Student: The target is the COR domain of the probable serine/threonine-protein kinase roco6 from Dictyostelium discoideum: PELYLKLEKLIIKKRSTLVPPVLTWQSFSQMVLSNLDFHDEIHVKVATKALVPLGSISFFDEPGLDQYVFLDPQWLTGVFSSIITTKHKFIKDGVLKKSDLYQIWKPPHFIEDEGLHSLLINLLERFELMFPLDS

The starting antibody Fv, numbered sequentially along each chain, is: VH: QVQLVQSGAEVKKPGASVKVSCKAFGYTFTSRYIHWVRQAPGQGLEWVGWIVPKDGITRYAQKFQGRVTMTRDTSISTAYMELSRLRSDDTAVYYCARPVYEGGELGGVYWGQGTMVTVSS VL: DIQMTQSPSSVSASVGDRVTIACQASQSIKIYLNWYQQRPGKAPQLLIYKADTLQSGVPSRFSGSGSGTDFTLTINSLQPEDFATYYCQQLYSEFWTFGGGTKLEIK

The predicted pose of the binder on its target:
């Protein structure tokens, strides 16, 4: 309980200086293990997952989605809403081209990291906000 | 360690084309965009465009639209910038550059060593 | 496009002086700002990224500050090797833009 409060405080502190507010799971877990008295990476993951429903952090513990931790859930919400609010501008005949995503995802949501782009696309598909065409 | 190694200096006549290469070492080539930047003698730095190596998608500064083509060959981890219909004011050092993300967080930028392109009659 | 305005365009200073160079963005770029040093006849070299973070190997007399639209590079106790041109760069957007440069000349 006290350790989880310390984790939340660490997340909030890091969020204020983090650009963008995203870390790989590896970097996040190393930061936590270096700063707090957690046993190992598994203990960190359990605590992180406990904070997700509280709105302190976003993390998707599933294969293909677990590579990144979103220290600011509002930033991630902004990524999803950018698709919704500009969908009609870029979609022709129900199709959104991948090249248009690079224009839709502008600051503060633009990141030159293909791994993160792939994860965000997977999340959009999982939440049924997008469906891939055969390509 | 990350390194971007560019092709050697070129001398061209007006109207010709030049193709500069940028070979990437020390990271997964398809994981990051490659940017191209140039600097004319005695002038500031000017962005030319970027390419996404994974799928070849490009964006160019409007000034170069229609004259620049950026490509890559993922089998040899190499990006290319070709500039056509060269003019004397295209004389510049051309750099490739790659932003750094460490653990998802923005770091610095890696730069190639530069390629001098001289356009003279 | 995000415009980057650098001032002054040149400055003369003596060894040991403190020099401040300003960079202003036409819209917020948060802390997505780099500073470069370019010595005569050499390629530009990164000094500072994320507005205030020194690149490895850069002397501590260099410092950066600012966020949003207004940014400053400070050189404390100027050395002869600091005679160079300095550029700021935003990488907040996909279209990188650079300041016009500040030439630092030794009196």
């Amino acid at each position: 309980p006290e350790l989880y409060l310390k984790l939340e405080k660490l997340i909030i502190k890091k969020r204020s200086t983090l650009v963008p507010p995203v870390l790989t799971w590896q970097s996040f877990s190393q930061m936590v293990l270096s700063n707090l008295d957690f046993h190992d990476e598994i203990h960190v993951k359990v605590a992180t997952k406990a904070l997700v429903p509280l709105g302190s952090i976003s993390f998707f513990d599933e294969p293909g989605l677990d590579q990144y931790v979103f220290l600011d859930p509002q930033w991630l919400t902004g990524v999803f809403s950018s698709i919704i609010t500009t969908k009609h501008k870029f979609i022709k005949d129900g199709v959104l081209k991948k090249s248009d995503l690079y224009q839709i995802w502008k600051p503060p949501h633009f990141i030159e990291d293909e791994g993160l782009h792939s994860l965000l696309i997977n999340l959009l598909e999982r939440f049924e906000l997008m469906f891939p065409l055969d390509s | 360690q990350v390194q971007l190694v560019q092709s050697g200096a070129e001398v061209k006549k007006p109207g010709a084309s030049v193709k500069v290469s940028c070979k990437a070492f020390g990271y997964t080539f398809t994981s990051r965009y490659i940017h191209w930047v140039r600097q004319a003698p005695g002038q500031g730095l000017e962005w030319v465009g970027w390419i996404v190596p994974k799928d070849g998608i490009t964006r160019y500064a409007q000034k170069f639209q229609g004259r620049v083509t950026m490509t890559r060959d993922t089998s040899i981890s190499t990006a290319y910038m070709e500039l056509s219909r060269l003019r004397s004011d295209d004389t510049a050092v051309y750099y490739c550059a790659r932003p750094v993300y460490e653990g998802g967080e923005l770091g610095g930028v890696y730069w190639g060593q530069g390629t001098m392109v001289t356009v003279s009659s | 496009d995000i415009q980057m305005t650098q001032s002054p365009s040149s400055v003369s200073a003596s060894v040991g002086d403190r020099v401040t160079i300003a960079c202003q963005a036409s819209q917020s770029i948060k802390i997505y700002l780099n500073w470069y040093q370019q010595r005569p006849g050499k390629a530009p070299q990164l000094l500072i990224y994320k507005a205030d973070t020194l690149q490895s190997g850069v002397p501590s007399r260099f410092s950066g500050s600012g966020s949003g639209t207004d940014f400053t590079l400070t050189i404390n106790s100027l050395q002869p090797e600091d005679f160079a041109t300095y550029y700021c760069q935003q990488l907040y957007s996909e279209f990188w833009t650079f300041g016009g440069g500040t030439k630092l000349e030794i009196k």

Tutor: All structures and binding outcomes here are computed predictions, not measurements.

Student: Would heavy Y101H + light Y92W bind better or worse than the starting design?

Tutor: Neither; predicted binding is about the same, so the parent stays. Heavy His101 trades tyrosine's packing against target Pro20 and Glu112 for a hydrogen bond to the Glu112 backbone. The larger light Trp92 reaches target Val19 and Pro108, but backbone bonds lost elsewhere may offset that.

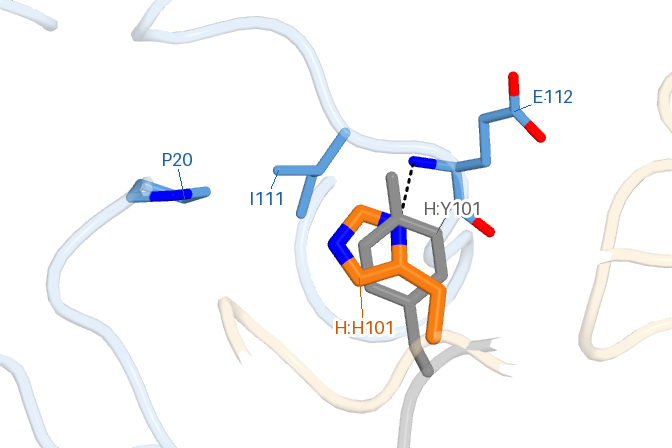
Heavy Y101H, old side chain gray and new orange, with target Pro20, Ile111 and Glu112 in blue. Dashes in these pictures mark polar contacts in a single prediction; the text follows the consensus of the predictions, so the two can differ.

Student: What's the verdict on heavy Y33N + light F95L?

Tutor: Slightly favourable in prediction, making this the new parent. Heavy Asn33 retains target Glu112 but loses the ring's contacts with Tyr102, Phe110 and His117. Light 95 makes no lasting contact either way, so the contacts don't explain the gain.

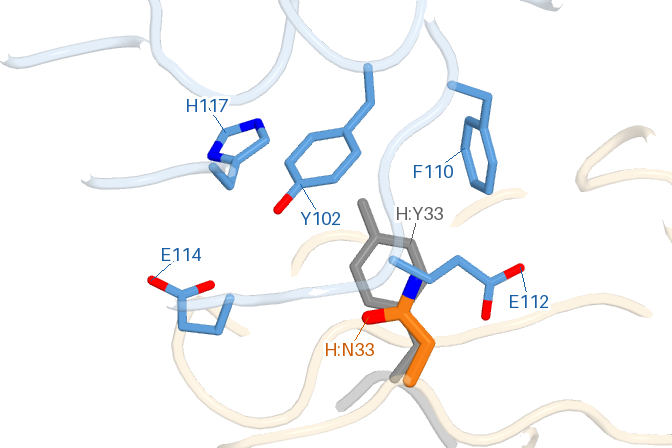
Heavy Y33N with target Tyr102, Phe110, Glu112 and His117.

Student: How would you categorise heavy N33Y + I57V + Y101R?

Tutor: Affinity-reducing, as modelled. Heavy Tyr33 regains target Tyr102 and Phe110, while heavy Trp50 loses Tyr102, perhaps through competition between rings. Heavy Val57 keeps isoleucine's partners, and heavy Arg101 bonds to target Val19's backbone.

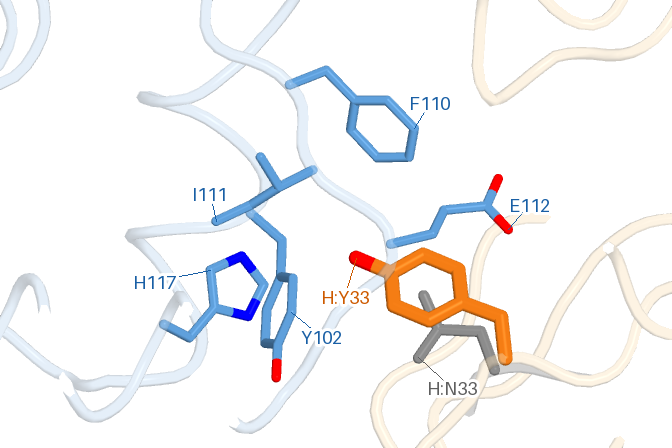
Heavy N33Y with target Tyr102, Phe110 and Glu112.

Student: Weaker or stronger with heavy D55Y + P99L + Y101Q + G107Y?

Tutor: Stronger, by prediction, and all are carried forward. Heavy Tyr55 replaces a negative charge near target Glu114 with a ring against Lys98, Ser99 and Tyr102, plausibly exchanging repulsion for packing. Heavy Leu99 settles against target Glu112, heavy Gln101 meets target Ile111, and heavy Tyr107 grazes target Ser27. No mutation can be credited alone.

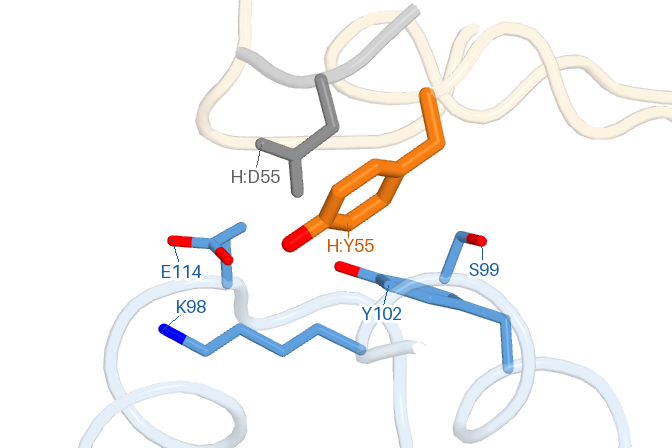
Heavy D55Y with target Lys98, Ser99, Tyr102 and Glu114.

Student: After heavy N33R + R59D + G103Y, does it bind more or less avidly?

Tutor: Less avidly, the prediction suggests. Yet heavy Arg33 bonds to target Ile111's backbone, heavy Asp59 turns repulsion with target Lys106 into a salt bridge, and heavy Tyr103 nestles among target Val22, Thr24, Tyr68 and Leu116. Heavy Lys54 loses its salt bridge to target Glu114, which may contribute.

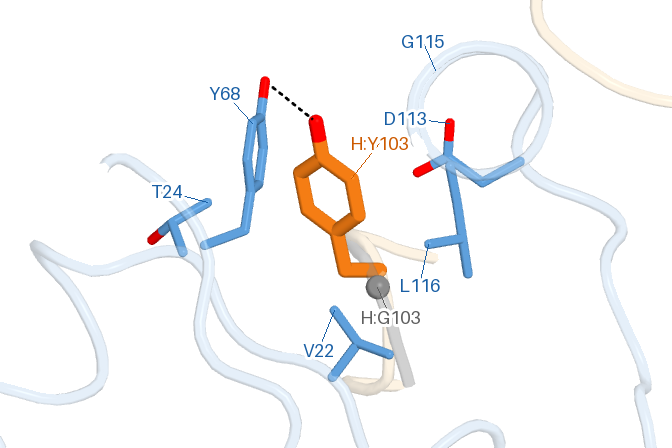
Heavy G103Y with target Val22, Thr24, Tyr68 and Leu116.

Student: Which bin for heavy Y55D + L99P: stronger, weaker or no change?

Tutor: A weaker predicted binder. Heavy Pro99 still rests against target Glu112, but heavy Asp55 gives up tyrosine's packing and only skims target Lys98. This reversal suggests that heavy Tyr55, Leu99 or both contribute to the earlier gain.

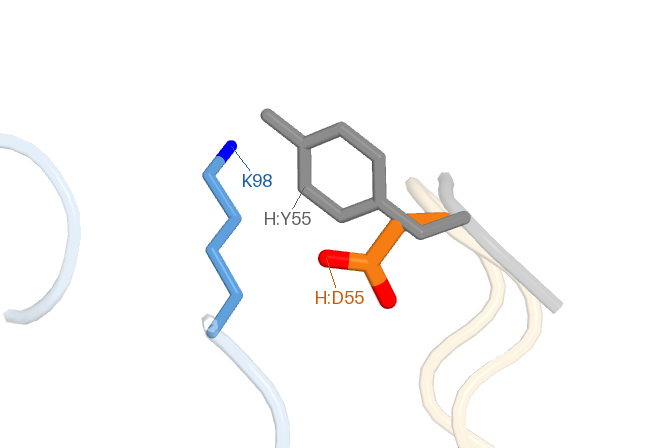
Heavy Y55D with target Lys98, the old binder overlaid on the new pose.

Student: Would heavy N33A + Q101K + light I31N + L95R bind better or worse?

Tutor: Worse than the parent, as computed. Heavy Ala33 adds a backbone bond to target Glu112, and heavy Lys101 leaves target Ile111 for Val19's backbone. Light Asn31 loosens from target Thr17, while light Arg95 finds no partner. The cost may lie in hydrogen bonds lost from heavy Ser31 and His35 to target Glu114 and Glu112.

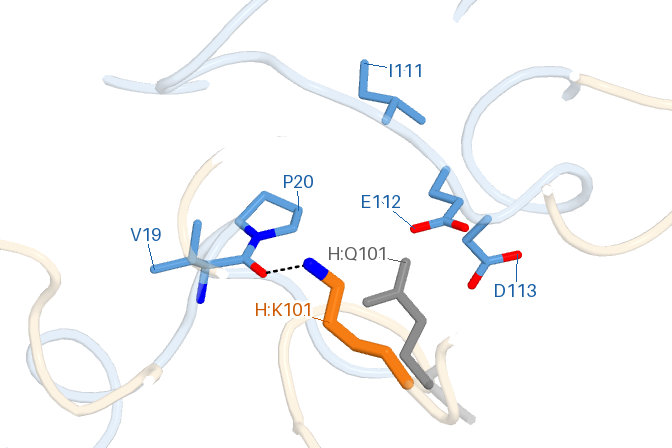
Heavy Q101K with target Val19, Pro20 and Ile111.

Student: What's the verdict on heavy G104T + light I31N + Y32F?

Tutor: Very unfavourable, with far weaker predicted binding. Heavy Gly104 pairs backbone to backbone with target Val19 and Val22; threonine adds packing but loses the Val19 bond, perhaps because this spot needs glycine's flexibility. Light Phe32, lacking the hydroxyl, loses hydrogen bonds to the backbone of target Thr17 and Val19, and light Asn31 leaves target Thr17.

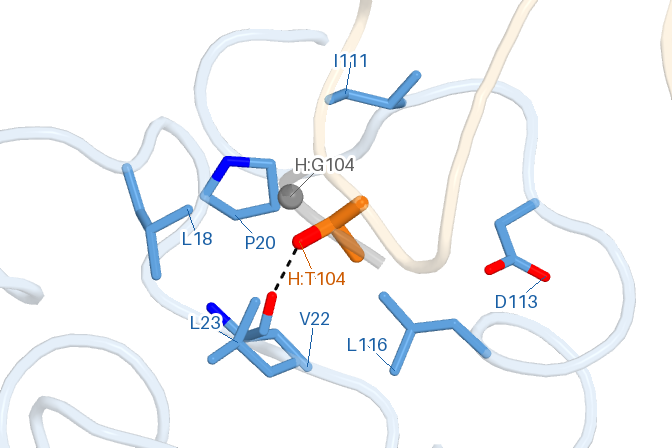
Heavy G104T with target Leu18, Pro20 and Val22.

Student: How would you categorise heavy Y55L + Q101L?

Tutor: Affinity-neutral in prediction, so the parent stays. Heavy Leu55 keeps only target Tyr102, and heavy Leu101 trades target Ile111 for glancing contact with Glu112 and Asp113. Uncharged packing on target Tyr102 may be enough at heavy 55.

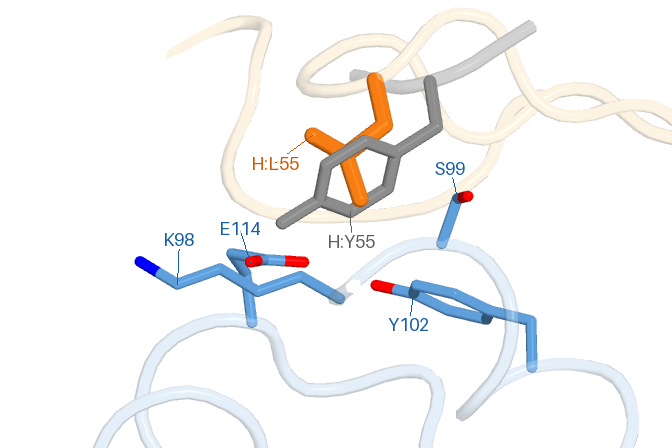
Heavy Y55L with target Lys98, Ser99 and Tyr102.

Student: Weaker or stronger with heavy V52K + I57V + light L91V?

Tutor: Stronger, as modelled, and this becomes the parent. Where valine only meets target Tyr102, the longer, positive heavy Lys52 adds a salt bridge to target Glu114 and a hydrogen bond to Ile111's backbone. Heavy Val57 loses most of its packing, and light 91 has no stable contact. Lysine is the likeliest contributor, though it isn't tested alone.

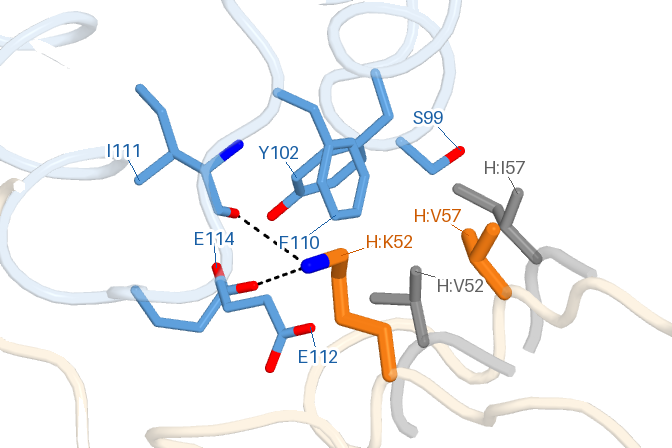
Heavy V52K + I57V with target Ser99, Tyr102, Ile111 and Glu114.

Student: After heavy L106I + light I31N, is binding more or less avid?

Tutor: Apparently neither; predicted binding looks unchanged, and the parent stays. Heavy 106 still lacks a steady partner, and light 31 still brushes target Thr17. Heavy Lys52 loses its salt bridge to target Glu114, so that bridge may not be essential.

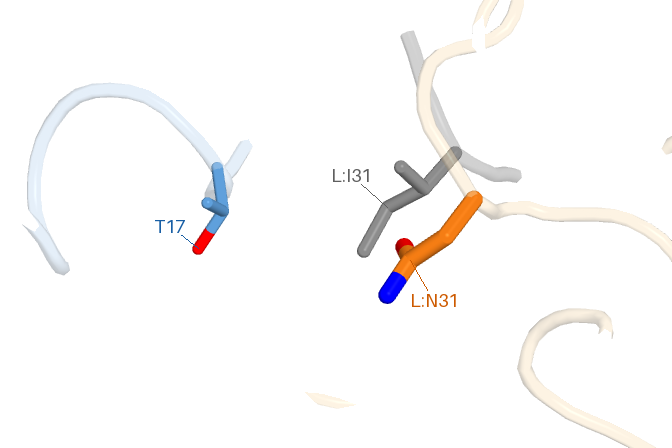
Light I31N with target Thr17.

Student: Which bin for heavy K52R + G104W: stronger, weaker or no change?

Tutor: A far weaker predicted binder, with no reliable placement from which to read contacts. Tryptophan may crowd heavy 104's backbone pairing with target Val22, or arginine may fit lysine's site poorly.

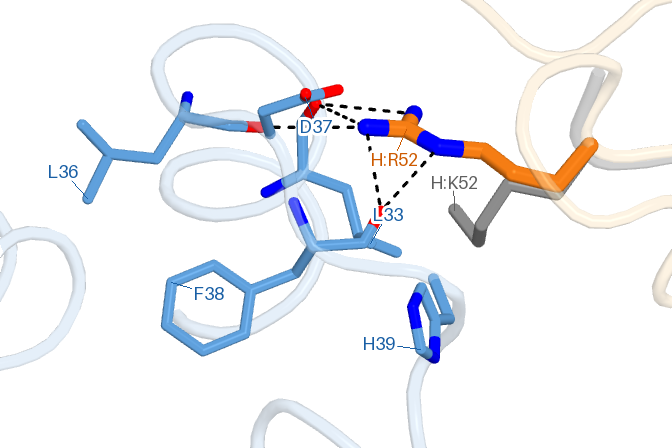
Heavy K52R with target Leu36, Asp37 and Phe38, the old binder overlaid on the new pose.

Student: Would heavy N33F + Y55D bind better or worse than the parent?

Tutor: Worse, by prediction. Heavy Phe33 adds contact with target Phe110, but heavy Asp55 again sacrifices the ring's packing, scarcely reaching target Tyr102. That echoes the earlier round restoring aspartate, though either mutation could be responsible.

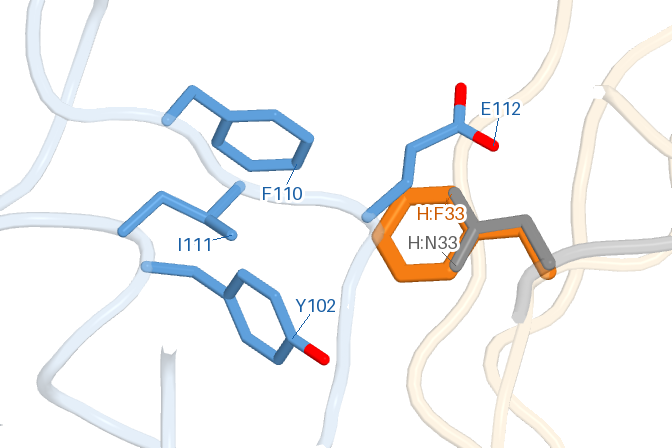
Heavy N33F with target Tyr102, Phe110 and Glu112.

Student: What's the verdict on heavy T30N + R32L?

Tutor: Unfavourable, with weaker binding expected. Heavy 30 stays at the fringe of target Glu114, while leucine cannot replace heavy Arg32's salt bridge to target Asp113, a plausible cause.

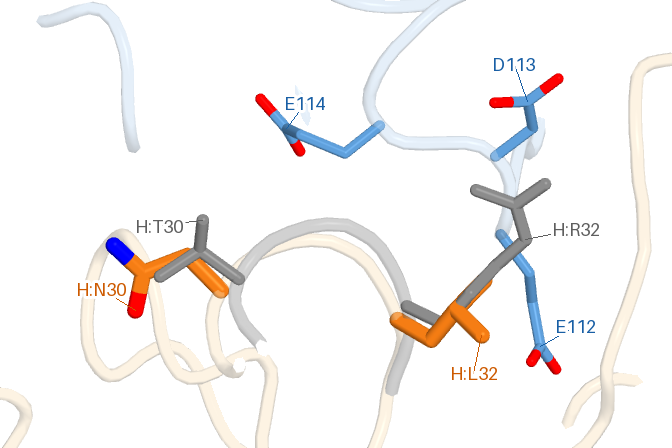
Heavy T30N + R32L with target Glu112, Asp113 and Glu114.

Student: How would you categorise heavy T30R + Q101S + G103Y + E105K?

Tutor: Sharply affinity-reducing in prediction, and the complex is too uncertain to interpret. In the parent, heavy Glu105 pairs with target Lys14, so reversing its charge could cause repulsion. Hydrogen bonds from heavy Gln101 and Gly103 to target Val19 and Asp113 are also at risk, whereas heavy Thr30 has little contact to lose.

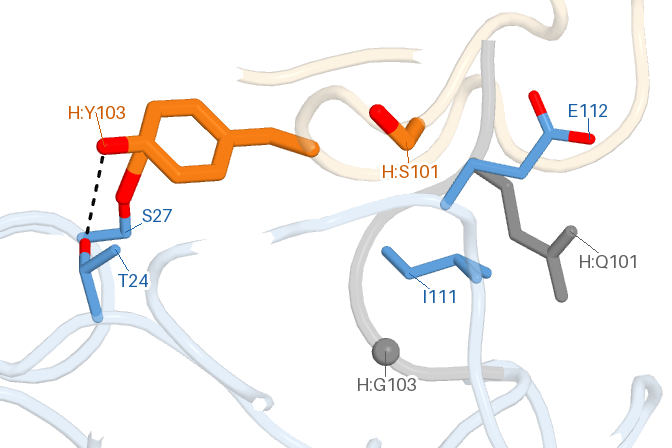
Heavy Q101S + G103Y with target Thr24, Ser27, Ile111 and Glu112, the old binder overlaid on the new pose.

Student: Which design comes out best?

Tutor: The one carrying heavy Y33N + V52K + D55Y + I57V + P99L + Y101Q + G107Y and light L91V + F95L. It is predicted to bind far better than the start, with moderate confidence in its interface: VH: QVQLVQSGAEVKKPGASVKVSCKAFGYTFTSRNIHWVRQAPGQGLEWVGWIKPKYGVTRYAQKFQGRVTMTRDTSISTAYMELSRLRSDDTAVYYCARLVQEGGELYGVYWGQGTMVTVSS VL: DIQMTQSPSSVSASVGDRVTIACQASQSIKIYLNWYQQRPGKAPQLLIYKADTLQSGVPSRFSGSGSGTDFTLTINSLQPEDFATYYCQQVYSELWTFGGGTKLEIK

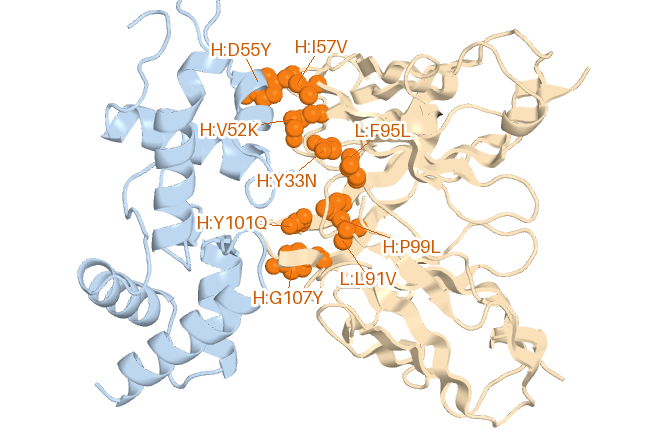
The final complex, target pale blue and binder pale orange, with side chains that differ from the start as orange spheres.

Student: What does this target want from a binder?

Tutor: The predictions favour positive or hydrogen-bonding partners for its acidic Glu112, Asp113 and Glu114: heavy His35, Arg32 and Lys52 respectively. Against target Tyr102, they favour tyrosine or possibly leucine at heavy 55. Heavy Asn33 and Leu99 sit against target Glu112 in the best design.

Along target Lys14 to Val22, they favour keeping an acid at heavy 105, glycine at heavy 104 for backbone pairing, and light Tyr32 with its hydroxyl.

They argue against aspartate at heavy 55, bulk at heavy 103 or 104, and removing or reversing the charges at heavy 32 and 105. Every round combines mutations, so these preferences remain inferences.